Mutating a minibinder against a Uvr/rep helicase

The target is a Uvr/rep helicase from Glomeromycetes.

Target sequence: MLSELEVLIIELEAKEKARRAELEARILKLEQDQAERETRCIQIAKEILNEEPIIEYRPPFLDGLELDAFFQKYRIALEVQGAQHRFHSTSWYKDVKKLEDVVNSDRQKRCICLDSGIFLIEVWYDQNPKIVIPERIRKIKEFVCLVSKNFDTIVL

Starting binder sequence: GLKELFKKAEELEENDLFTAFRMVAEQLPDPELAKELKKAGSKLYPYFESGDDDDPYDPDNPENKKEALKKFIRFVLNIVEEDKKRRR

The predicted pose of the binder on its target:
């Protein structure tokens, strides 16, 4: 009886260890897939902007947050979002605690980029980067050019 | 002119719109007007980022976002027109 229980416990522990190892391998693969997608998105932006970005940009004003890439000339930041970032916080003024709790890293990044004059391009997992990135950058460049034309004080 | 600039800004993605208006505000020669435009953009941005889809007065509701954007554009245009009057 006791030795049979000891064998059963050993078998259950081995199964749990195997399950954890499988989950860890899946997490690693998801991380690798995300890194490859980031590299592809950054390369598309580099070719259009003809500019080398700062990779994994972590300036002090981001309060420990990180941007996947930052193109200094046009002040364009690139953030490649995985599926886990799709969930939006709801709630506004009626649920003050939810509003206060919902300032997550994604919202914080958007707010900081706005306050810093940085165009934040978020590329979501269900978007085609070969379509989304060029269109977004074209619109930004056209706008910046028009500002330069109207004010004479901006140099591209 | 400024009307052309704001029409072009409306073609931007909503996430870029407030950055663009901040960029415009930084180009104005009147520092008090520039401060007012920056404040207006910062006050409007949370309403574009938050809200309940079921609330018709929520800025995240598509109709509320369009109305809030129109109000912001009108506000900026009025400030710029007042600045032109003071500089003539």
């Amino acid at each position: 009886m006791l030795s049979e229980l000891e064998v059963l416990i050993i078998e259950l522990e081995a199964k749990e260890k195997a399950r954890r190892a499988e989950l860890e391998a899946r997490i690693l693969k998801l991380e690798q897939d995300q890194a490859e997608r980031e590299t592809r998105c950054i390369q598309i932006a580099k070719e259009i902007l003809n500019e080398e970005p700062i990779i994994e940009y972590r300036p002090p004003f981001l309060d420990g947050l990180e941007l996947d890439a930052f193109f200094q000339k046009y002040r364009i930041a690139l953030e490649v979002q995985g599926a886990q970032h799709r969930f939006h916080s709801t709630s506004w003024y009626k649920d003050v605690k939810k509003l206060e709790d919902v300032v997550n890293s994604d919202r914080q990044k958007r707010c900081i980029c706005l306050d810093s004059g940085i165009f934040l391009i978020e590329v979501w997992y269900d978007q085609n980067p070969k379509i989304v990135i060029p269109e977004r950058i074209r619109k930004i460049k056209e706008f910046v050019c028009l500002v330069s034309k109207n004010f004479d004080t901006i140099v591209l | 002119g400024l009307k052309e600039l704001f029409k072009k800004a409306e073609e931007l993605e909503e996430n870029d719109l407030f950055t663009a208006f901040r960029m415009v505000a930084e180009q104005l020669p009147d520092p008090e007007l520039a401060k007012e435009l920056k404040k207006a953009g910062s006050k409007l941005y949370p309403y574009f980022e938050s809200g309940d889809d079921d609330d018709p007065y929520d800025p995240d509701n598509p109709e509320n976002k369009k109305e809030a954007l129109k109000k912001f554009i009108r506000f900026v245009l009025n400030i710029v027109e007042e600045d032109k009057k003071r500089r003539r």

All structures and binding outcomes here are predictions from a modeled interface, not measurements.

Trial 1. The binder receives A20G and Y45F. A20 rests against target F119 and F143, and Y45 against target C111 and L114. Predicted affinity decreases sharply, and the variant cannot be placed reliably on the target. Glycine may weaken the binder's second helix while removing a small hydrophobic contact, but the two mutations are not separated here.

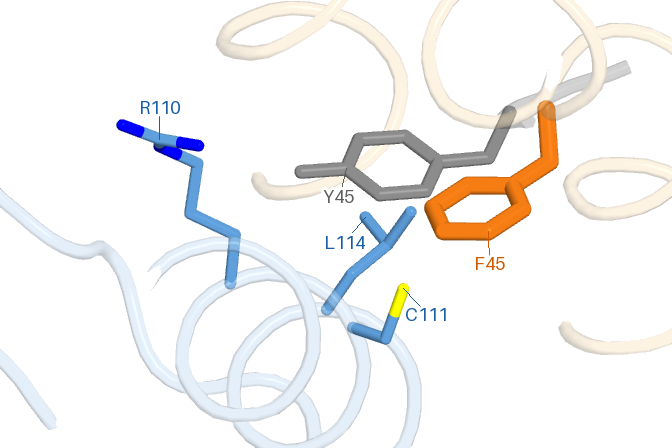
Y45F near target R110, C111 and L114, with the old side chain gray, the new one orange and target residues blue. Only one of the repeated predictions is pictured each time, with dashes for its possible hydrogen bonds; the text goes by what most predictions agree on, which may be fewer bonds.

Trial 2. G1T changes the binder's first residue, which grazes target N150, and T19L changes a helix 2 residue lying against target G117, I118 and F119. The pair is expected to reduce affinity greatly. No dependable binding mode emerges. Leucine might be too large for a spot so close to the target backbone, though G1T could also contribute.

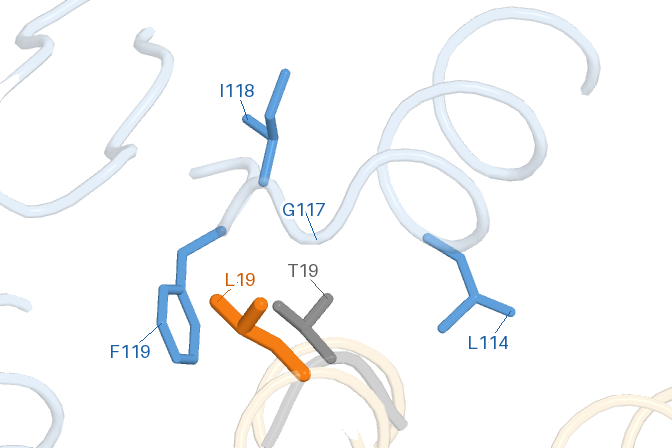
T19L laid onto the earlier design's pose, beside target L114, G117, I118 and F119.

Trial 3. E11I and D16L make two acidic binder positions hydrophobic. E11 sits near the like-charged target E142, while D16 touches target F119 and I140 and forms a salt bridge with R136. Predicted affinity decreases steeply, leaving no trustworthy model of the complex. Leucine cannot pair with arginine, so losing that bridge plausibly outweighs any relief of repulsion at position 11.

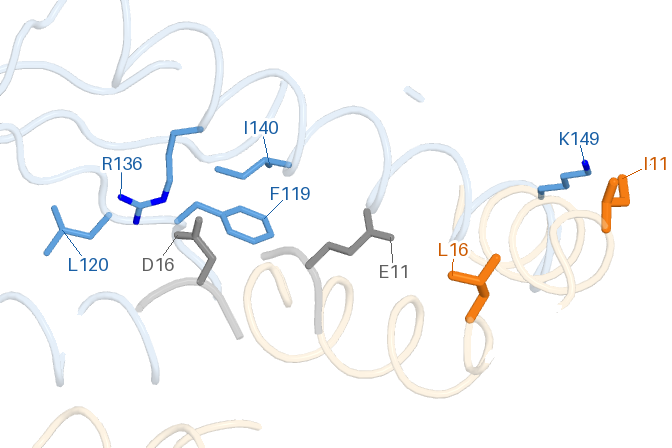
D16L and E11I superimposed on the earlier pose, with target F119, R136 and I140.

Trial 4. The mutations are K8M and E13D. In binder helix 1, K8 pairs with target E142 and lies along F143 and L146; in the following loop, E13 touches target R136. A large decrease in predicted affinity follows, and the binder's placement becomes uncertain. With no reliable contacts to inspect, the cause is unresolved. The starting sequence remains the best design so far.

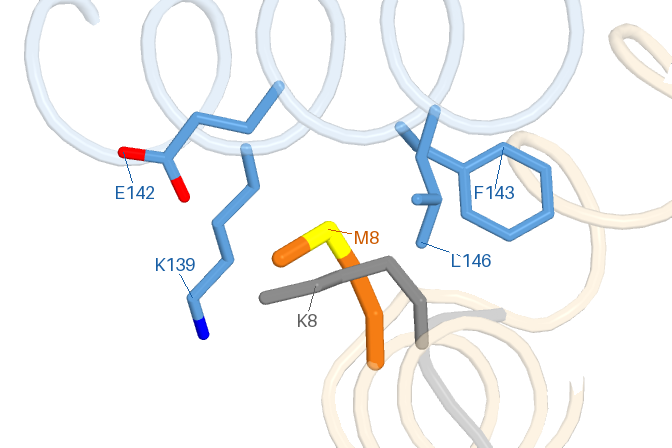
K8M among target K139, E142, F143 and L146.

Trial 5. K8A alone trims the same lysine, which reaches target E142, F143 and L146. This is expected to enhance affinity, and the variant becomes the best design so far. A8 touches only target F143. Elsewhere, binder R22 gains a hydrogen bond to the backbone of target D115, and binder V24 loses target F151. The salt bridge is evidently dispensable, and a small, helix-favoring residue may let helix 1 settle better against the aromatic ring.

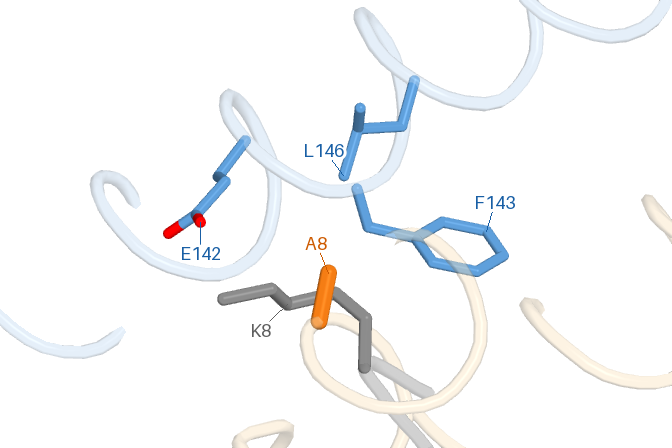
K8A facing target E142, F143 and L146.

Trial 6. L5I, V24L and S50D come together. Binder L5 contacts target F143, L146, V147 and F151, V24 only brushes target F143, and S50 has no lasting partner. Predicted affinity decreases. I5 now touches target L146 and N150, and L24 reaches target F151 and I154. Binder L17 gains target F143, while E11 meets target K139 but also nears the negative E142. The bulkier residue at 24 may shift the packing unfavorably, although no single mutation can be blamed.

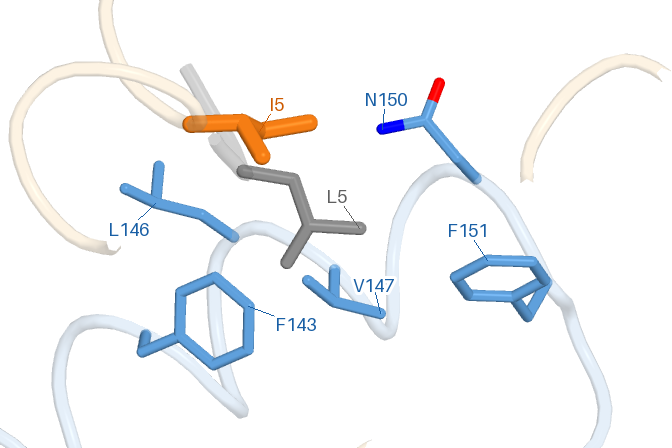
L5I with target F143, L146, V147, N150 and F151.

Trial 7. D16E lengthens the binder acid that bridges to target R136 and touches F119 and I140. Predicted affinity is essentially unchanged, and the mutation is not kept. E16 retains the bridge and both hydrophobic neighbors. Binder E11 adds a salt bridge to target K139 and a backbone hydrogen bond to R136, without net benefit. Position 16 seems to accept either length of acid.

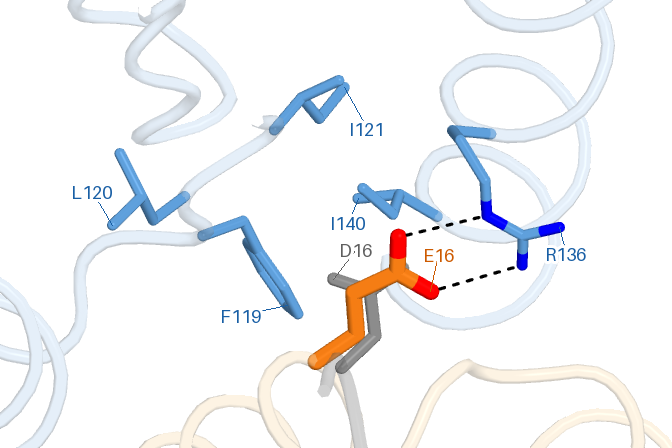
D16E beside target F119, R136 and I140.

Trial 8. E13N is paired with E81Y. Binder E13 touches target R136 and, in the best design so far, forms a salt bridge with K139; E81, in binder helix 4, makes no persistent contact. The combination is expected to reduce affinity. N13 loses the bridge and scarcely reaches target R136, while Y81 finds target F151 and binder E11 touches target K139. Removing a negative charge beside two basic residues likely costs more than these contacts return.

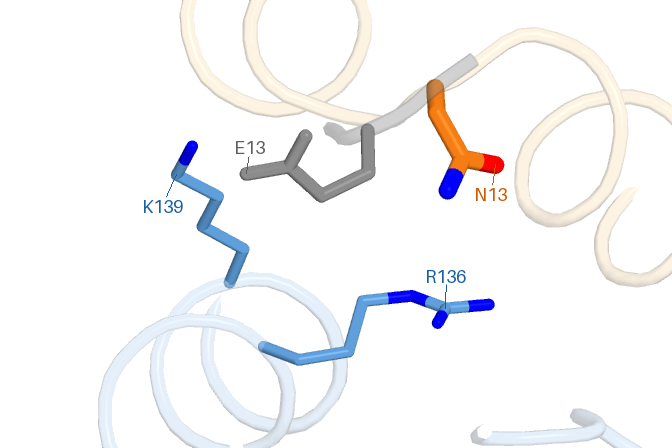
E13N next to target R136 and K139.

Trial 9. D16E returns with Y45F, altering the partner of target R136 and the helix 3 ring that rests on target C111 and L114. Predicted affinity holds about level, so neither is carried forward. E16 and E11 behave as in trial 7, while F45 has no stable contact. The tyrosine therefore seems to contribute little, which points toward A20G as the likelier problem in trial 1.

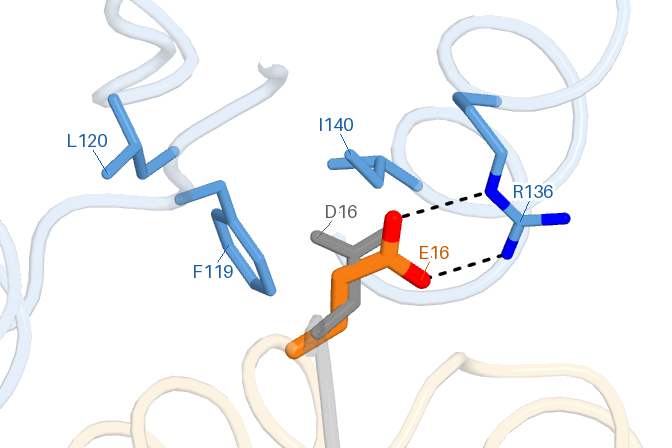
D16E with target F119, L120, R136 and I140.

Trial 10. A20L, V24L and Q27L line binder helix 2 with leucines. A20 sits against target F143, V24 skims the same ring, and Q27 touches target F151 and hydrogen-bonds to T153. Predicted affinity decreases drastically, and no credible bound arrangement is found. Although this surface is hydrophobic, larger side chains may not fit between the closely packed helices. Leucine also cannot make the glutamine's hydrogen bond.

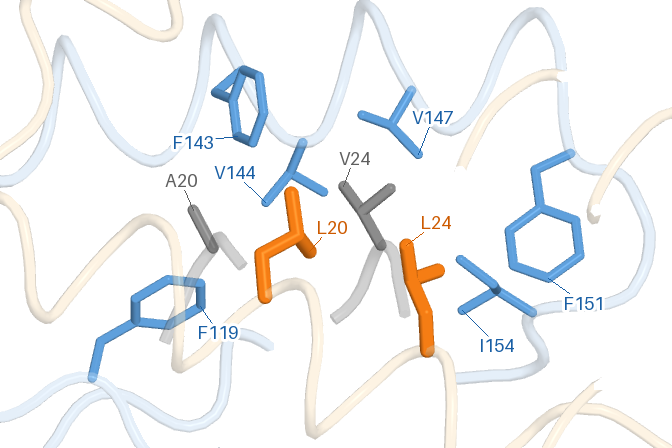
A20L and V24L amid target F119, F143, V144, V147, F151 and I154.

Trial 11. L5I is now combined with S42R and P46D. L5 lies on target F143, L146, V147 and F151, whereas S42 and P46, in binder helix 3, have no regular target partners. Predicted affinity increases, and all three enter the best design so far. R42 forms a salt bridge with target D115, I5 contacts target F143, L146, N150 and F151, and binder L17 gains target F143. D46 stays off the interface. The new charge pair is a plausible cause, but replacing proline could also steady the helix, and the isoleucine's share is unknown.

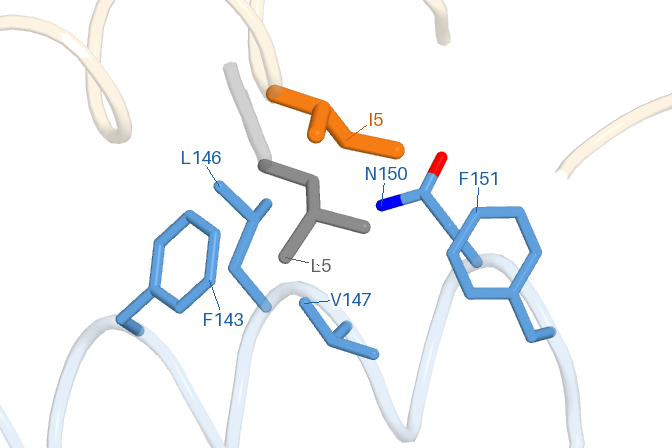
L5I alongside target F143, L146, V147, N150 and F151.

Trial 12. N15Q extends a binder helix 2 residue that just reaches target R110, and E81Y replaces an acid with no consistent contact. The pair is expected to enhance affinity, and both are kept. Q15 lies against target R110 and hydrogen-bonds to its backbone, while Y81 has no steady partner. Binder M23 gains target V144, but the binder-to-target G1–N150 hydrogen bond, A20–F119 contact and R22–D115 salt bridge disappear. Glutamine's extra reach may explain the gain, though an indirect effect of Y81 is not excluded.

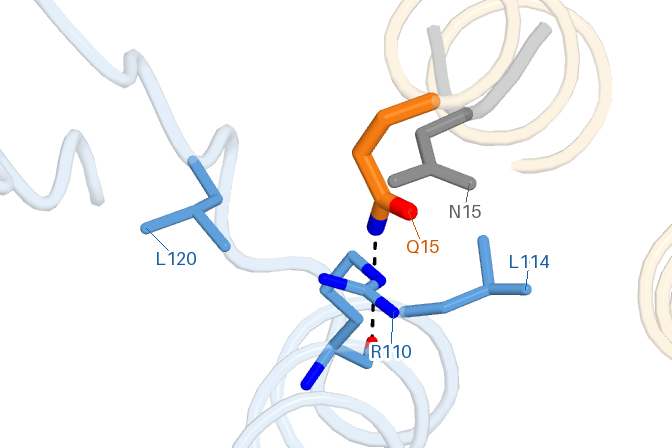
N15Q near target R110, L114 and L120.

Trial 13. K35E, Y45F and S50D all fall in binder helix 3, and of the old residues only Y45 steadily engages the target, at C111 and L114. Predicted affinity barely moves, and the best design so far stands. F45 touches target R110, C111 and L114, D50 bridges to target R107, and E35 stays unengaged. Binder L77 also meets target F151, and binder K84 pairs with target D152. The contacts do not explain why these additions bring no gain.

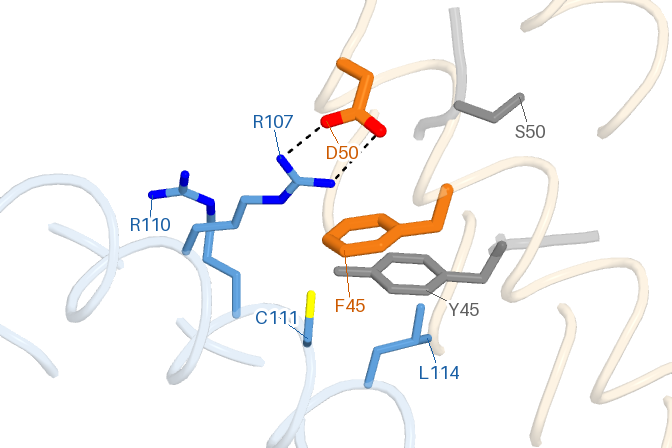
Y45F and S50D with target R107, R110, C111 and L114.

Trial 14. The binder takes L12Q, A20M and E49F. L12 leans on target K139 and F143, A20 on target I140 and F143, and E49 forms a salt bridge with target R110. Together they are expected to reduce affinity severely. Q12 keeps its neighbors and hydrogen-bonds to the backbone of target K139, M20 spreads over target F119, F143, V144 and V147, and F49 loses contact. Binder M23 trades target V144 for G117, while L77 and Y81 reach target F151. Crowding at 20, polarity at 12 and the lost bridge could each contribute.

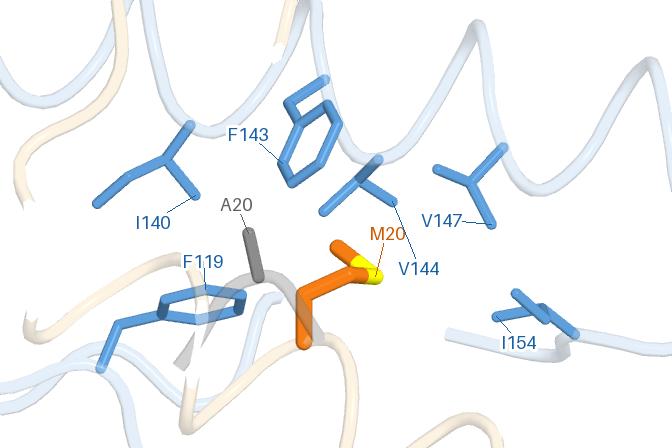
A20M surrounded by target F119, I140, F143, V144, V147 and I154.

Trial 15. The mutations are I5T, A8R and L28V. I5 contacts target F143, L146 and V147, A8 touches target F143, and L28, in a binder loop, has no sustained contact. Predicted affinity decreases. T5 keeps target F143 and hydrogen-bonds to N150, but gives up L146 and V147. R8 restores the bridge to target E142 and the contact with L146, binder E11 again approaches that acid, and V28 remains unengaged. Weaker hydrophobic packing at 5 may be responsible, as may the return of a long side chain at 8.

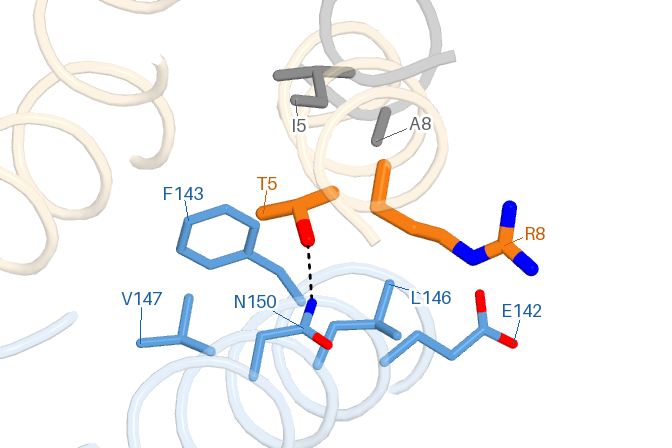
I5T and A8R near target E142, F143, L146, V147 and N150, with the old binder laid onto the new pose.

The overall best is the design from trial 12, carrying L5I, K8A, N15Q, S42R, P46D and E81Y. Its predicted affinity is far higher than that of the starting binder, and its interface is modeled with confidence.

Final binder sequence: GLKEIFKAAEELEEQDLFTAFRMVAEQLPDPELAKELKKAGRKLYDYFESGDDDDPYDPDNPENKKEALKKFIRFVLNIVYEDKKRRR

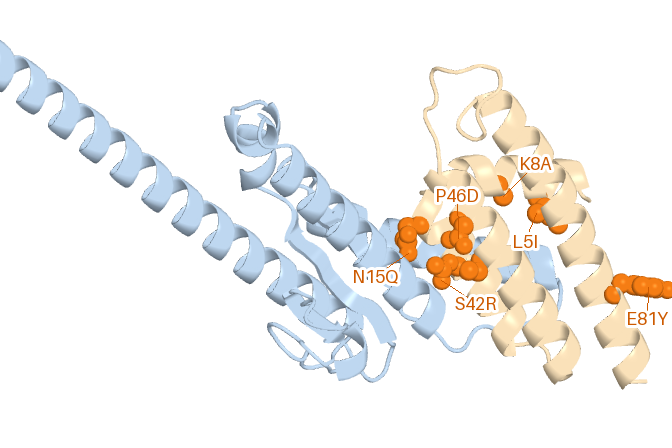
The whole final complex, with the target pale blue, the binder pale orange and side chains that differ from the start as orange spheres.

The predictions favor a binder whose first two helices fit closely over target F143 and its hydrophobic neighbors F119, I140, V144, L146 and V147. Binder I5, L12, M23 and V24 supply nonpolar side chains, with compact residues at 8, 9, 19 and 20 between them. Alanine at 8 is the only improvement isolated by a single mutation. Alanine also appears preferred at 20, since every variant with glycine, leucine or methionine there fares far worse, though each carries other mutations.

Around that patch, the predictions favor complementary polar groups: an acid of either length at 16 for target R136, glutamate at 13 near target R136 and K139, arginine at 42 for target D115, and glutamine at 15 and glutamate at 49 for the backbone and charge of target R110. Position 45 tolerates tyrosine or phenylalanine. The combined mutations suggest avoiding extra bulk at 8, 19, 20 and 24, polar residues at 5 and 12, and removal of the acids at 13, 16 and 49. Added contacts, even salt bridges, do not by themselves ensure higher predicted affinity.